Side-chain requirements for a minibinder against a metagenomic TRAM domain-containing protein

The site considered here, on a TRAM domain-containing protein from metagenomes, poses a problem of mixed chemistry. Nonpolar side chains lie among charged ones and glycine-rich stretches of backbone, so a binder must cover greasy surface while compensating the polar groups it strips of water. The starting binder has 66 residues and three helices. All structures and binding changes described below are computed, and none is measured in the laboratory.

Target sequence: MGELQKLFLGEKLTVRVLPGRGGKPIGRLQDGRVILFDQDNPYWSILAPGQSVECHVKVMSENYIIVDPISEPEAAVIVHYPEEEDFPDIDMKPIIKDLEKMIKKVKGKNAEIVPRALLRIIQLEQLIIKILKRG

Starting binder: SKYKNLSPAEYARELDREAREAMKSPPGVPSAEEAIGMIARAARYLRDGSPLERQAGINYLQYVAQ

Backbone model:
Amino acid sequence: MGELQKLFLGEKLTVRVLPGRGGKPIGRLQDGRVILFDQDNPYWSILAPGQSVECHVKVMSENYIIVDPISEPEAAVIVHYPEEEDFPDIDMKPIIKDLEKMIKKVKGKNAEIVPRALLRIIQLEQLIIKILKRG
Amino acid sequence: SKYKNLSPAEYARELDREAREAMKSPPGVPSAEEAIGMIARAARYLRDGSPLERQAGINYLQYVAQ
């Protein structure tokens, strides 16, 4: 049984960004309340899950708080974004084929969503690699 | 923002709805719907985004791929 985290308006806290509905960025307090980011904040468009961001508490409510990011978010795992020599020449065609087979075998609309999402991730990662190599 | 034209009561109801929806998912494990949304955001950011937005797009893909 958890204890509510004591917070004050204007209090500074570091928020780990998590995915919310539709993939939008949210956070969570230790007591389970949802942290919503002010969508008018200039950093809103660059928030992404896995980041940590310093914020001020702007609004408090029973089931959520709203925070205002005050600095550029920091990614949890970024040492270097890929340089050309860091891109492995891995043939992705077999992995793509396996995912396509899984999509055909999985029954029900909801069950096939995960392998479709994984396939799109691989395709987008391949696109990212091409963009970064072209510079 | 999508909240710009709401009355204070409507705004509070929308935020409560969003909080309740977010609480349905286990923390840190995206649902299929969340994963699809993250991929869609990444695609837009990589296509149209500023350098910082493209970085965020890569972060979305890294998170989904973990």
């Amino acid at each position: 049984m958890g204890e509510l985290q004591k917070l004050f308006l204007g209090e500074k806290l570091t928020v780990r960004v998590l995915p919310g509905r539709g993939g939008k960025p949210i956070g969570r307090l230790q007591d389970g309340r949802v942290i919503l980011f002010d969508q008018d904040n200039p950093y809103w468009s660059i928030l992404a899950p896995g980041q940590s961001v310093e914020c001020h508490v702007k609004v408090m409510s029973e089931n959520y708080i709203i925070v205002d990011p005050i600095s550029e978010p920091e990614a949890a795992v970024i040492v270097h974004y890929p340089e050309e020599e860091d891109f492995p020449d891995i043939d992705m065609k077999p992995i793509i084929k396996d995912l396509e087979k899984m999509i055909k075998k999985v029954k029900g609309k909801n069950a096939e969503i995960v392998p479709r999402a994984l396939l799109r991730i691989i395709q987008l990662e391949q696109l990212i690699i091409k963009i970064l190599k072209r510079g | 923002s999508k909240y710009k034209n709401l009355s204070p009561a409507e705004y509070a109801r929308e935020l409560d709805r969003e909080a309740r929806e977010a609480m349905k998912s286990p923390p840190g494990v995206p649902s299929a719907e969340e994963a699809i949304g993250m991929i869609a955001r990444a695609a837009r950011y990589l296509r149209d985004g500023s350098p910082l937005e493209r970085q965020a797009g890569i972060n979305y893909l890294q998170y989904v791929a973990q």

Each trial mutates the best design so far, called the parent. Mutated residues always belong to the binder.

1. Ile39Arg and Ala56Val are introduced together. Ile39, in helix 2, packs against target Ala117, Arg120 and Ile121, while Ala56, in helix 3, rests on target Ile46. Here the pair sharply lowers predicted binding. No reliable pose emerges. A positive charge near target Arg120 or crowding at position 56 could each be responsible.

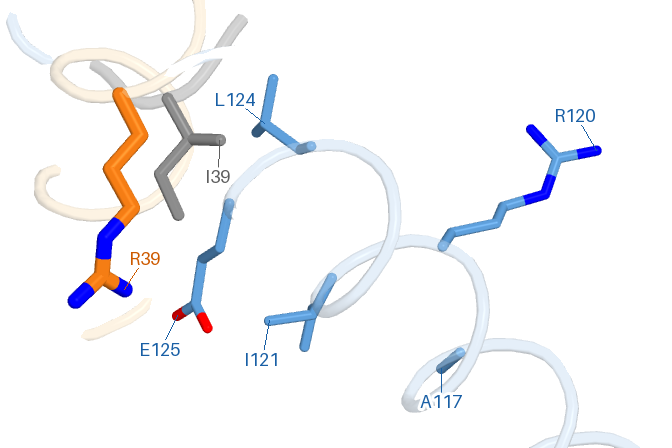
Ile39Arg beside target Ala117, Arg120 and Ile121, with the old side chain gray, the new one orange and target residues blue. In every panel, a dashed line is a polar contact in that particular model; only those that persist from model to model count as bonds in the text.

2. Arg20Lys alters a helix 1 residue with no persistent target contact, and Gln55Arg replaces a helix 3 residue hydrogen-bonded to target Tyr81. In this binder, the pair boosts predicted binding and is carried forward. Lys20 remains free and Arg55 only grazes Tyr81. Binder Pro27 gains packing on target Arg28, but other packing is lost, and the contacts do not explain the improvement.

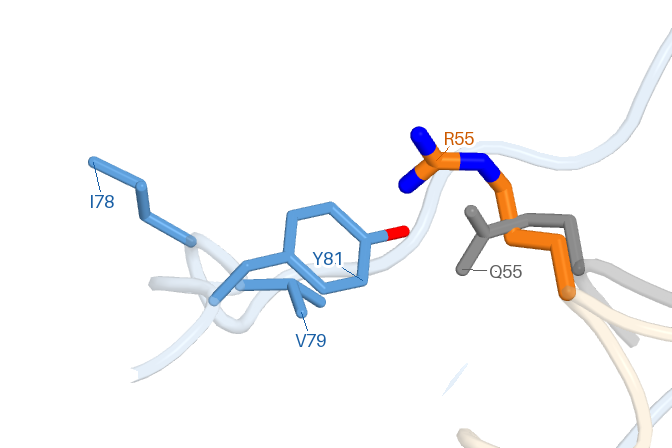
Gln55Arg with target Ile78, Val79 and Tyr81.

3. Arg55Glu reverses the charge of the side chain that grazes target Tyr81. With this mutation present, the binder's hold is expected to loosen, so the parent stands. Glu55 finds no lasting partner. The target is acidic just beyond Tyr81, which plausibly disfavors a carboxylate.

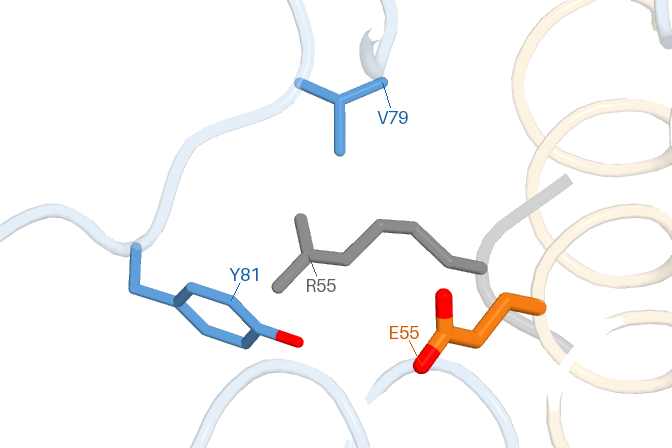
Arg55Glu with target Val79 and Tyr81.

4. Glu21Asp shortens a helix 1 residue that brushes target Arg21, and Ala56Glu replaces the methyl group lying on target Ile46. The predicted effect on binding is strongly unfavorable. The complex cannot be modelled with confidence. Forcing a charge against a nonpolar residue is a likely cost, although Asp21 may contribute.

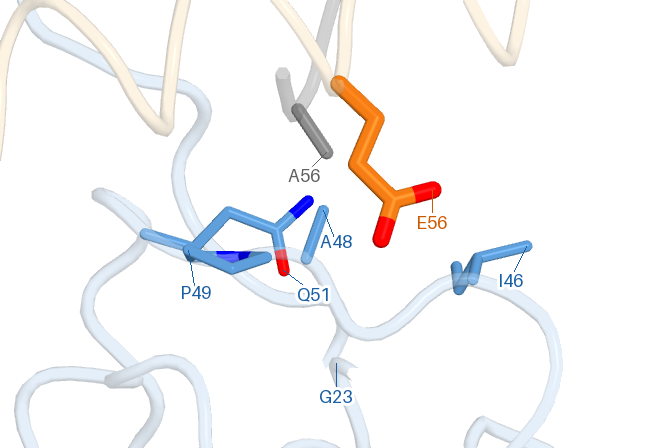
Ala56Glu with target Ile46, Ala48 and Gln51.

5. Glu33Met is paired with Arg54Met. Glu33, in helix 2, packs on target Arg21 and hydrogen-bonds to the backbone of target Gly22, whereas Arg54, in helix 3, has no regular partner. Engineered into the parent, these mutations loosen predicted binding. Met33 disengages and Met54 only skims target Ile131, suggesting that a useful polar contact is given up for little return.

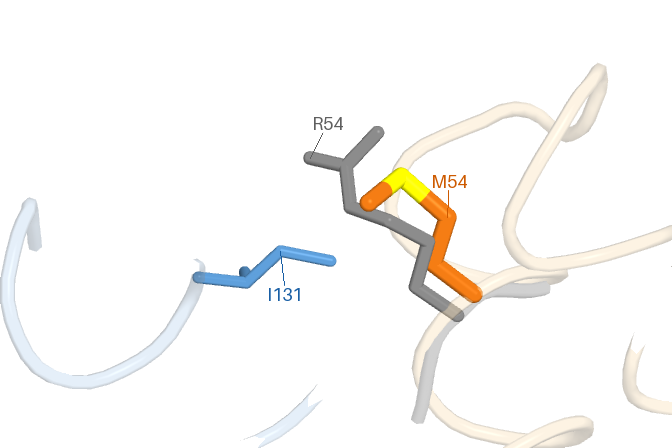
Arg54Met with target Ile131.

6. Ala19Leu enlarges a helix 1 residue packed against target Val34, Asn63 and Tyr64. Here the mutation greatly lowers predicted binding. The pose shifts, Leu19 lands on target Arg28, and binder Ala22 loses both its backbone hydrogen bond to Arg28 and its packing on Val34. The original niche appears too small for leucine.

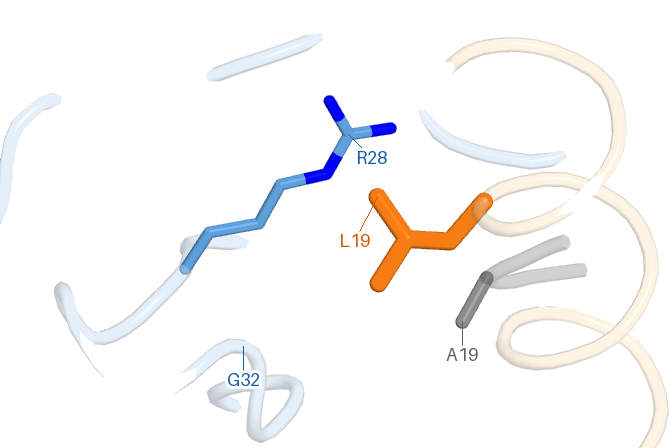
Ala19Leu with target Arg28 and Gly32, the old binder laid onto the new pose.

7. Arg17His and Met23Tyr both fall in helix 1. Arg17 lies near the like charge of target Arg21, and Met23 lightly touches target Arg28, Gly32 and Val34. In this binder, the pair reduces predicted binding. His17 brushes Arg21, Tyr23 packs on Gly32, and binder Glu33 loses its bond to the target Gly22 backbone. That loss may outweigh any relief of repulsion.

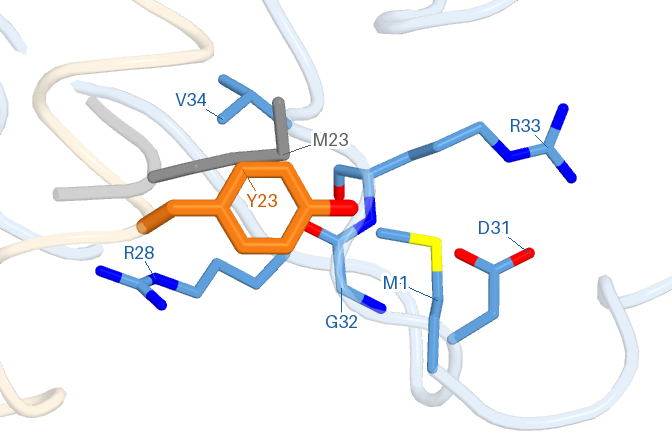
Met23Tyr with target Arg28, Gly32 and Val34.

8. Asp16Phe changes a helix 1 residue at the edge of target Ser61, Asn63 and Tyr64. Met38Leu changes a helix 2 residue packed on target Pro19, Gly23 and Pro49. With both present, the hold is expected to loosen severely. No dependable pose results. Branched leucine may fit worse than flexible methionine, or phenylalanine may be ill suited to a largely polar edge.

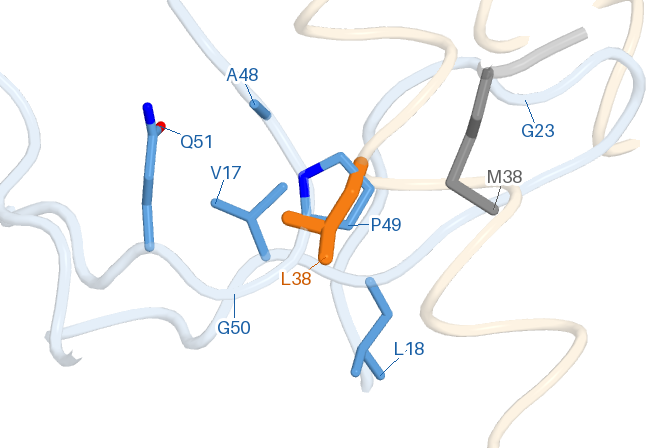
Met38Leu with target Gly23, Ala48 and Pro49, the variant laid onto the earlier design's pose.

9. Glu34Gln neutralizes a helix 2 residue that packs on target Gly20. The predicted effect on binding is favorable, and this variant becomes the parent. Gln34 packs on target Pro19 and Gly20 and hydrogen-bonds to the backbone of both, while binder Arg41 gains a bond to the target Gly23 backbone. An amide can donate hydrogen bonds to carbonyls, as a carboxylate cannot, which probably accounts for the gain.

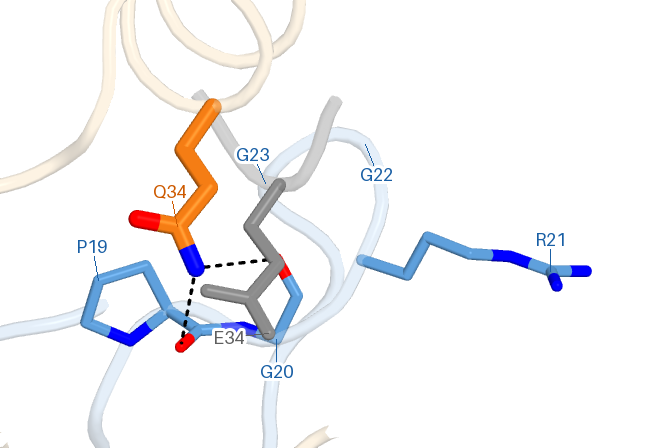
Glu34Gln with target Pro19, Gly20 and Gly23.

10. Arg55Glu is combined with Ala56Ser. In the parent, Arg55 packs on target Tyr81 and Ala56 on target Ile46. Engineered together, the mutations loosen predicted binding. Glu55 again lacks a partner, while Ser56 keeps the packing and hydrogen-bonds to the Ile46 backbone. Trial 3 suggests that glutamate could suffice for the decline, leaving serine's role open.

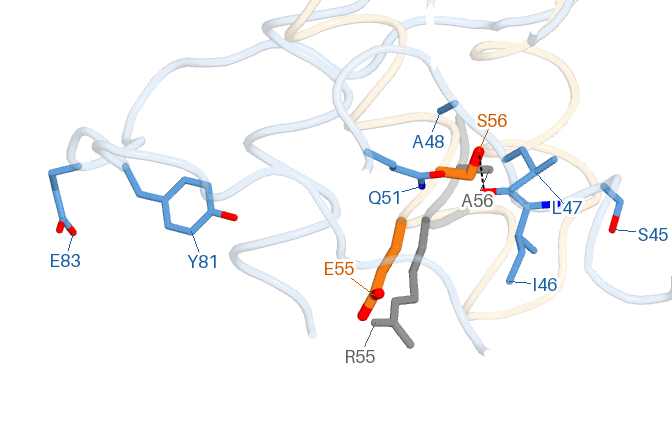
Ala56Ser and Arg55Glu with target Ile46, Tyr81 and Glu83.

11. Ala19Ile accompanies Tyr60Lys. Ala19 sits against target Val34 and Tyr64. Tyr60, in helix 3, packs on target Ala48 and Pro49 and hydrogen-bonds to the target Leu47 backbone. Here the pair lowers predicted binding drastically. No credible pose is obtained. Isoleucine may crowd its site as leucine seems to, and lysine offers no ring to lay against proline.

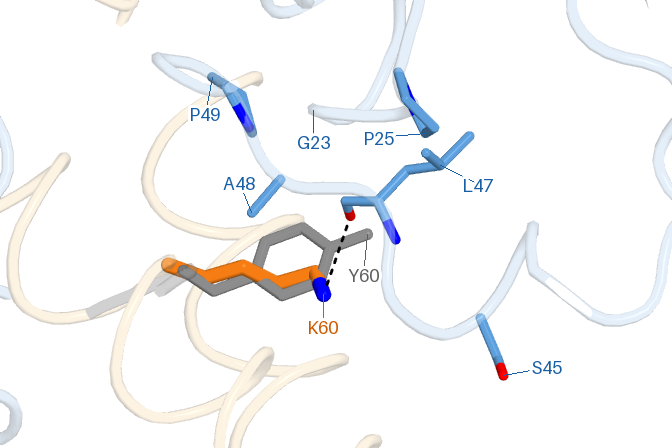
Tyr60Lys with target Leu47, Ala48 and Pro49.

12. Gln34His replaces the amide bonded to target Pro19 and Gly20, and Ala65Val enlarges a helix 3 residue just touching target Glu125. In this binder, the pair greatly reduces predicted binding. Val65 packs on Glu125, but His34 retains only the Gly20 bond, and binder Glu33, Met38 and Arg41 lose contacts with target Gly22 or Gly23. Disruption along this glycine-rich segment is a likely cause, though neither mutation is isolated.

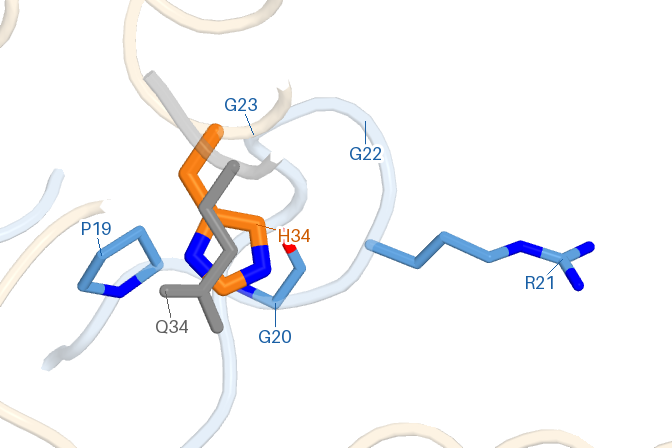
Gln34His with target Pro19, Gly20, Gly22 and Gly23.

13. Ala56Ser, now alone, adds a hydroxyl to the methyl resting on target Ile46. With this mutation present, the hold is expected to loosen. Ser56 packs on Ile46 and bonds to its backbone, and binder Arg55 even gains a salt bridge with target Glu72. The contacts alone do not explain the decline; burying a hydroxyl, or serine's weaker helix propensity, may cost more than the new bonds repay.

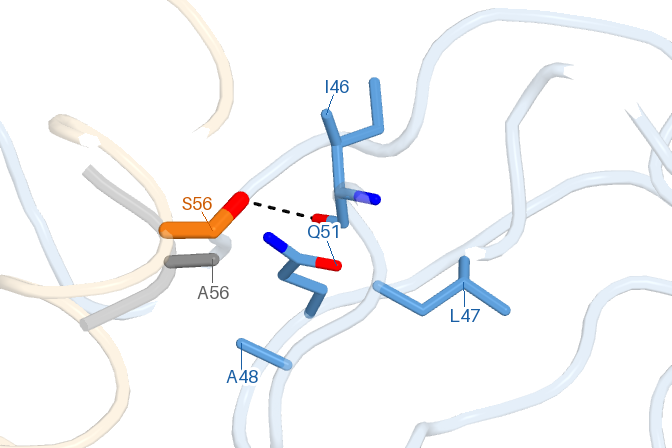
Ala56Ser with target Ile46, Leu47 and Ala48.

14. Ala43Asp, in helix 2, is paired with Ala56Gln. The two alanines pack on target Ile96 and Ile46, respectively. The predicted effect on binding is strongly unfavorable. Asp43 forms a salt bridge with target Arg120 and packs on target Leu124. Gln56 stays on Ile46 and bonds to target Gln51, while binder Arg41 loses its bond to target Gly23. Both polar groups lie against nonpolar surface and may pay heavily to shed water.

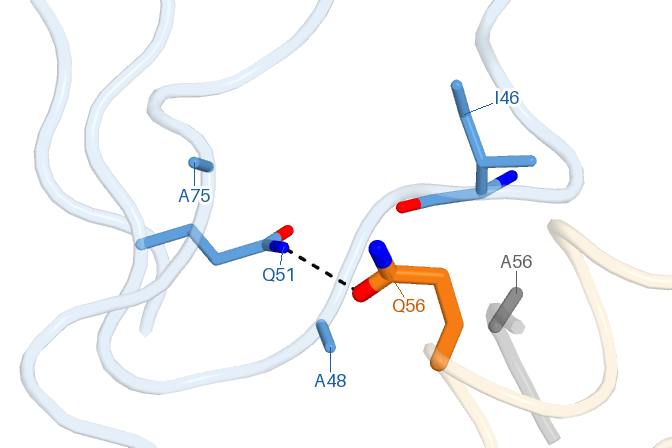
Ala56Gln with target Ile46, Ala48 and Gln51.

15. Lys20Ser shortens a residue that grazes target Asn63, and Arg55Tyr replaces the one packed on target Tyr81. Engineered into the parent, the pair roughly preserves predicted binding and is not adopted. Ser20 makes no lasting contact, and Tyr55 packs on target Ile78. One packing partner apparently substitutes for another, so a positive charge at position 55 seems dispensable.

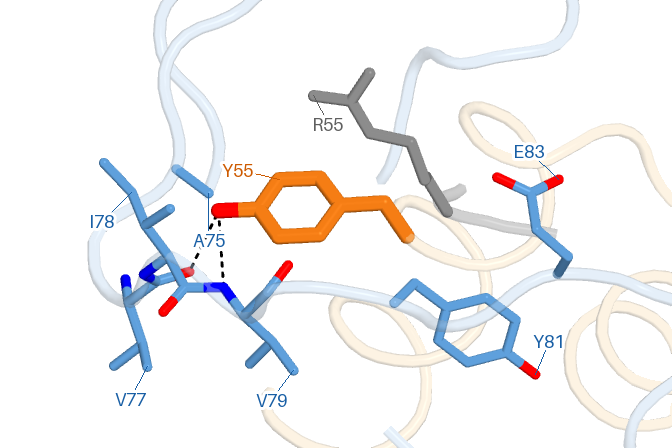
Arg55Tyr with target Ile78, Val79 and Tyr81.

16. Asp16Thr is introduced with Arg54Trp. Asp16 lightly touches target Asn63 and Tyr64, and Arg54 now packs on target Phe87. Here the pair lowers predicted binding substantially. Thr16 keeps the same light contacts, whereas Trp54 leaves Phe87 and merely skims target Ile131. Binder Arg55 also loses target Tyr81, and binder Arg41 loses target Gly23. Like methionine, tryptophan seems to find little useful surface here, though threonine may share the blame.

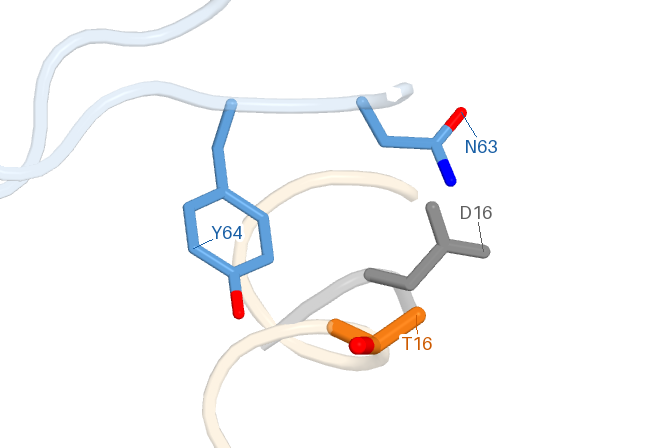
Asp16Thr with target Asn63 and Tyr64.

17. Tyr3Gln alters a residue in the N-terminal loop that brushes target Arg21, Lys24 and Gln39. In this binder, the mutation does not appreciably alter predicted binding, and the parent is retained. Gln3 has no steady partner, implying that the ring's glancing contacts contribute little.

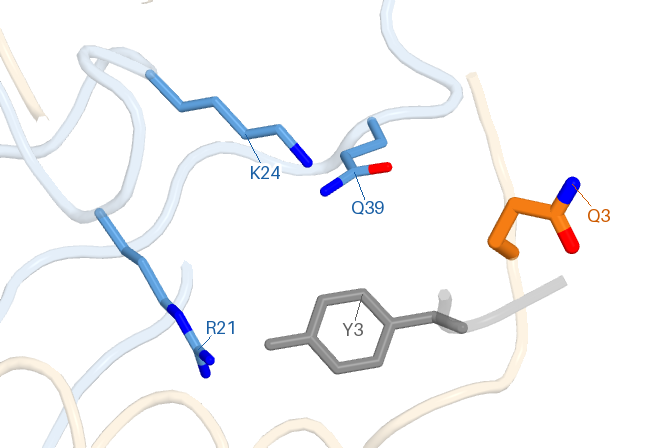
Tyr3Gln with target Arg21, Lys24 and Gln39.

18. Ala22Asp is combined with Asn59Leu. Ala22, in helix 1, packs on target Val34 and bonds through its backbone to target Arg28. Asn59, in helix 3, hydrogen-bonds to target Gln51. With both present, the hold is expected to tighten, and the variant becomes the parent. The pose shifts: Asp22 forms a salt bridge with target Arg21, Leu59 packs on target Ala48, Gln51 and Val79, and binder Asp16 bonds to target Asn63. Binder Gln34 and Arg41 lose their bonds to target Pro19 and Gly23, respectively. Charge pairing and nonpolar burial are both plausible gains, but their shares cannot be separated.

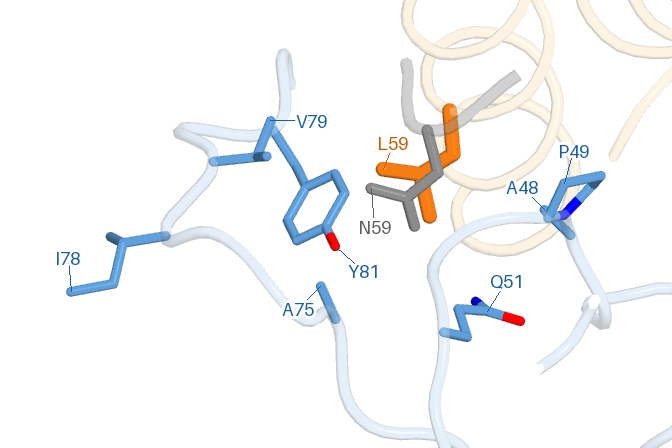
Asn59Leu with target Ala48, Gln51 and Val79.

19. Asp16Pro and Tyr60Phe each replace a hydrogen-bonding side chain. Asp16 bonds to target Asn63 and packs on target Tyr64, despite lying near target Glu62. Tyr60 bonds to the target Leu47 backbone and covers target Ala48 and Pro49. The predicted effect on binding is strongly unfavorable. No trustworthy pose remains. Proline may distort helix 1, and phenylalanine lacks the bonding hydroxyl; either could be decisive.

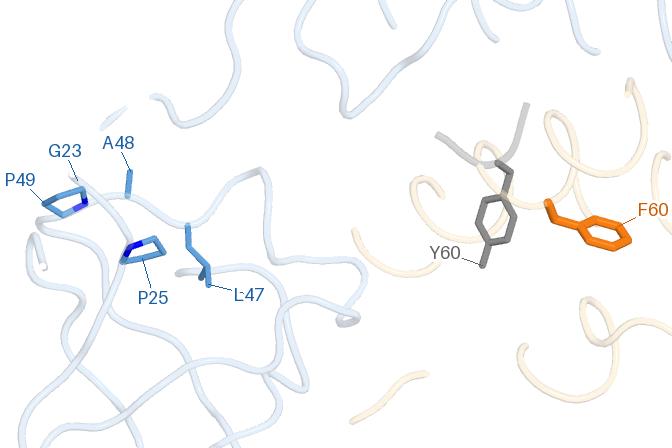
Tyr60Phe with target Leu47, Ala48 and Pro49.

The best design is that of trial 18, carrying Arg20Lys, Ala22Asp, Glu34Gln, Gln55Arg and Asn59Leu. Its interface is modelled with confidence, and its predicted binding is far better than that of the starting binder.

Final binder: SKYKNLSPAEYARELDREAKEDMKSPPGVPSAEQAIGMIARAARYLRDGSPLERRAGILYLQYVAQ

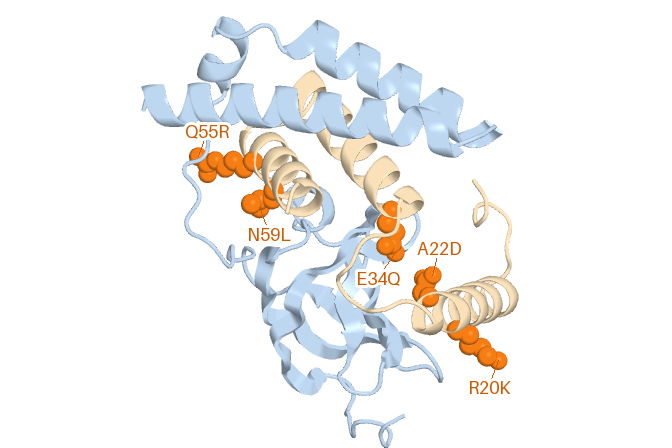
The final complex, with the target pale blue, the binder pale orange and side chains that differ from the start as orange spheres.

The predictions favor small, nonpolar side chains where the binder's helices press closely on this target: Ala19 against target Val34 and Tyr64, and Ala56 against target Ile46. Along the target's Pro19 to Gly23 segment, they favor an amide at binder position 34, flanked by Glu33 bonding to backbone and Met38 providing packing. Binder Asp22 opposite target Arg21 and Leu59 against target Ala48 and Val79 are favored as a pair. Binder Asp16 at target Asn63 and Tyr60 at target Leu47 to Pro49 appear worth preserving, although neither is tested alone. Binder position 55 accommodates arginine or tyrosine, and position 3 seems permissive. The predictions argue against bulk at position 19, larger or polar residues at 56 and a negative charge at 55, and against assuming that an added hydrogen bond or salt bridge repays the cost of burying it.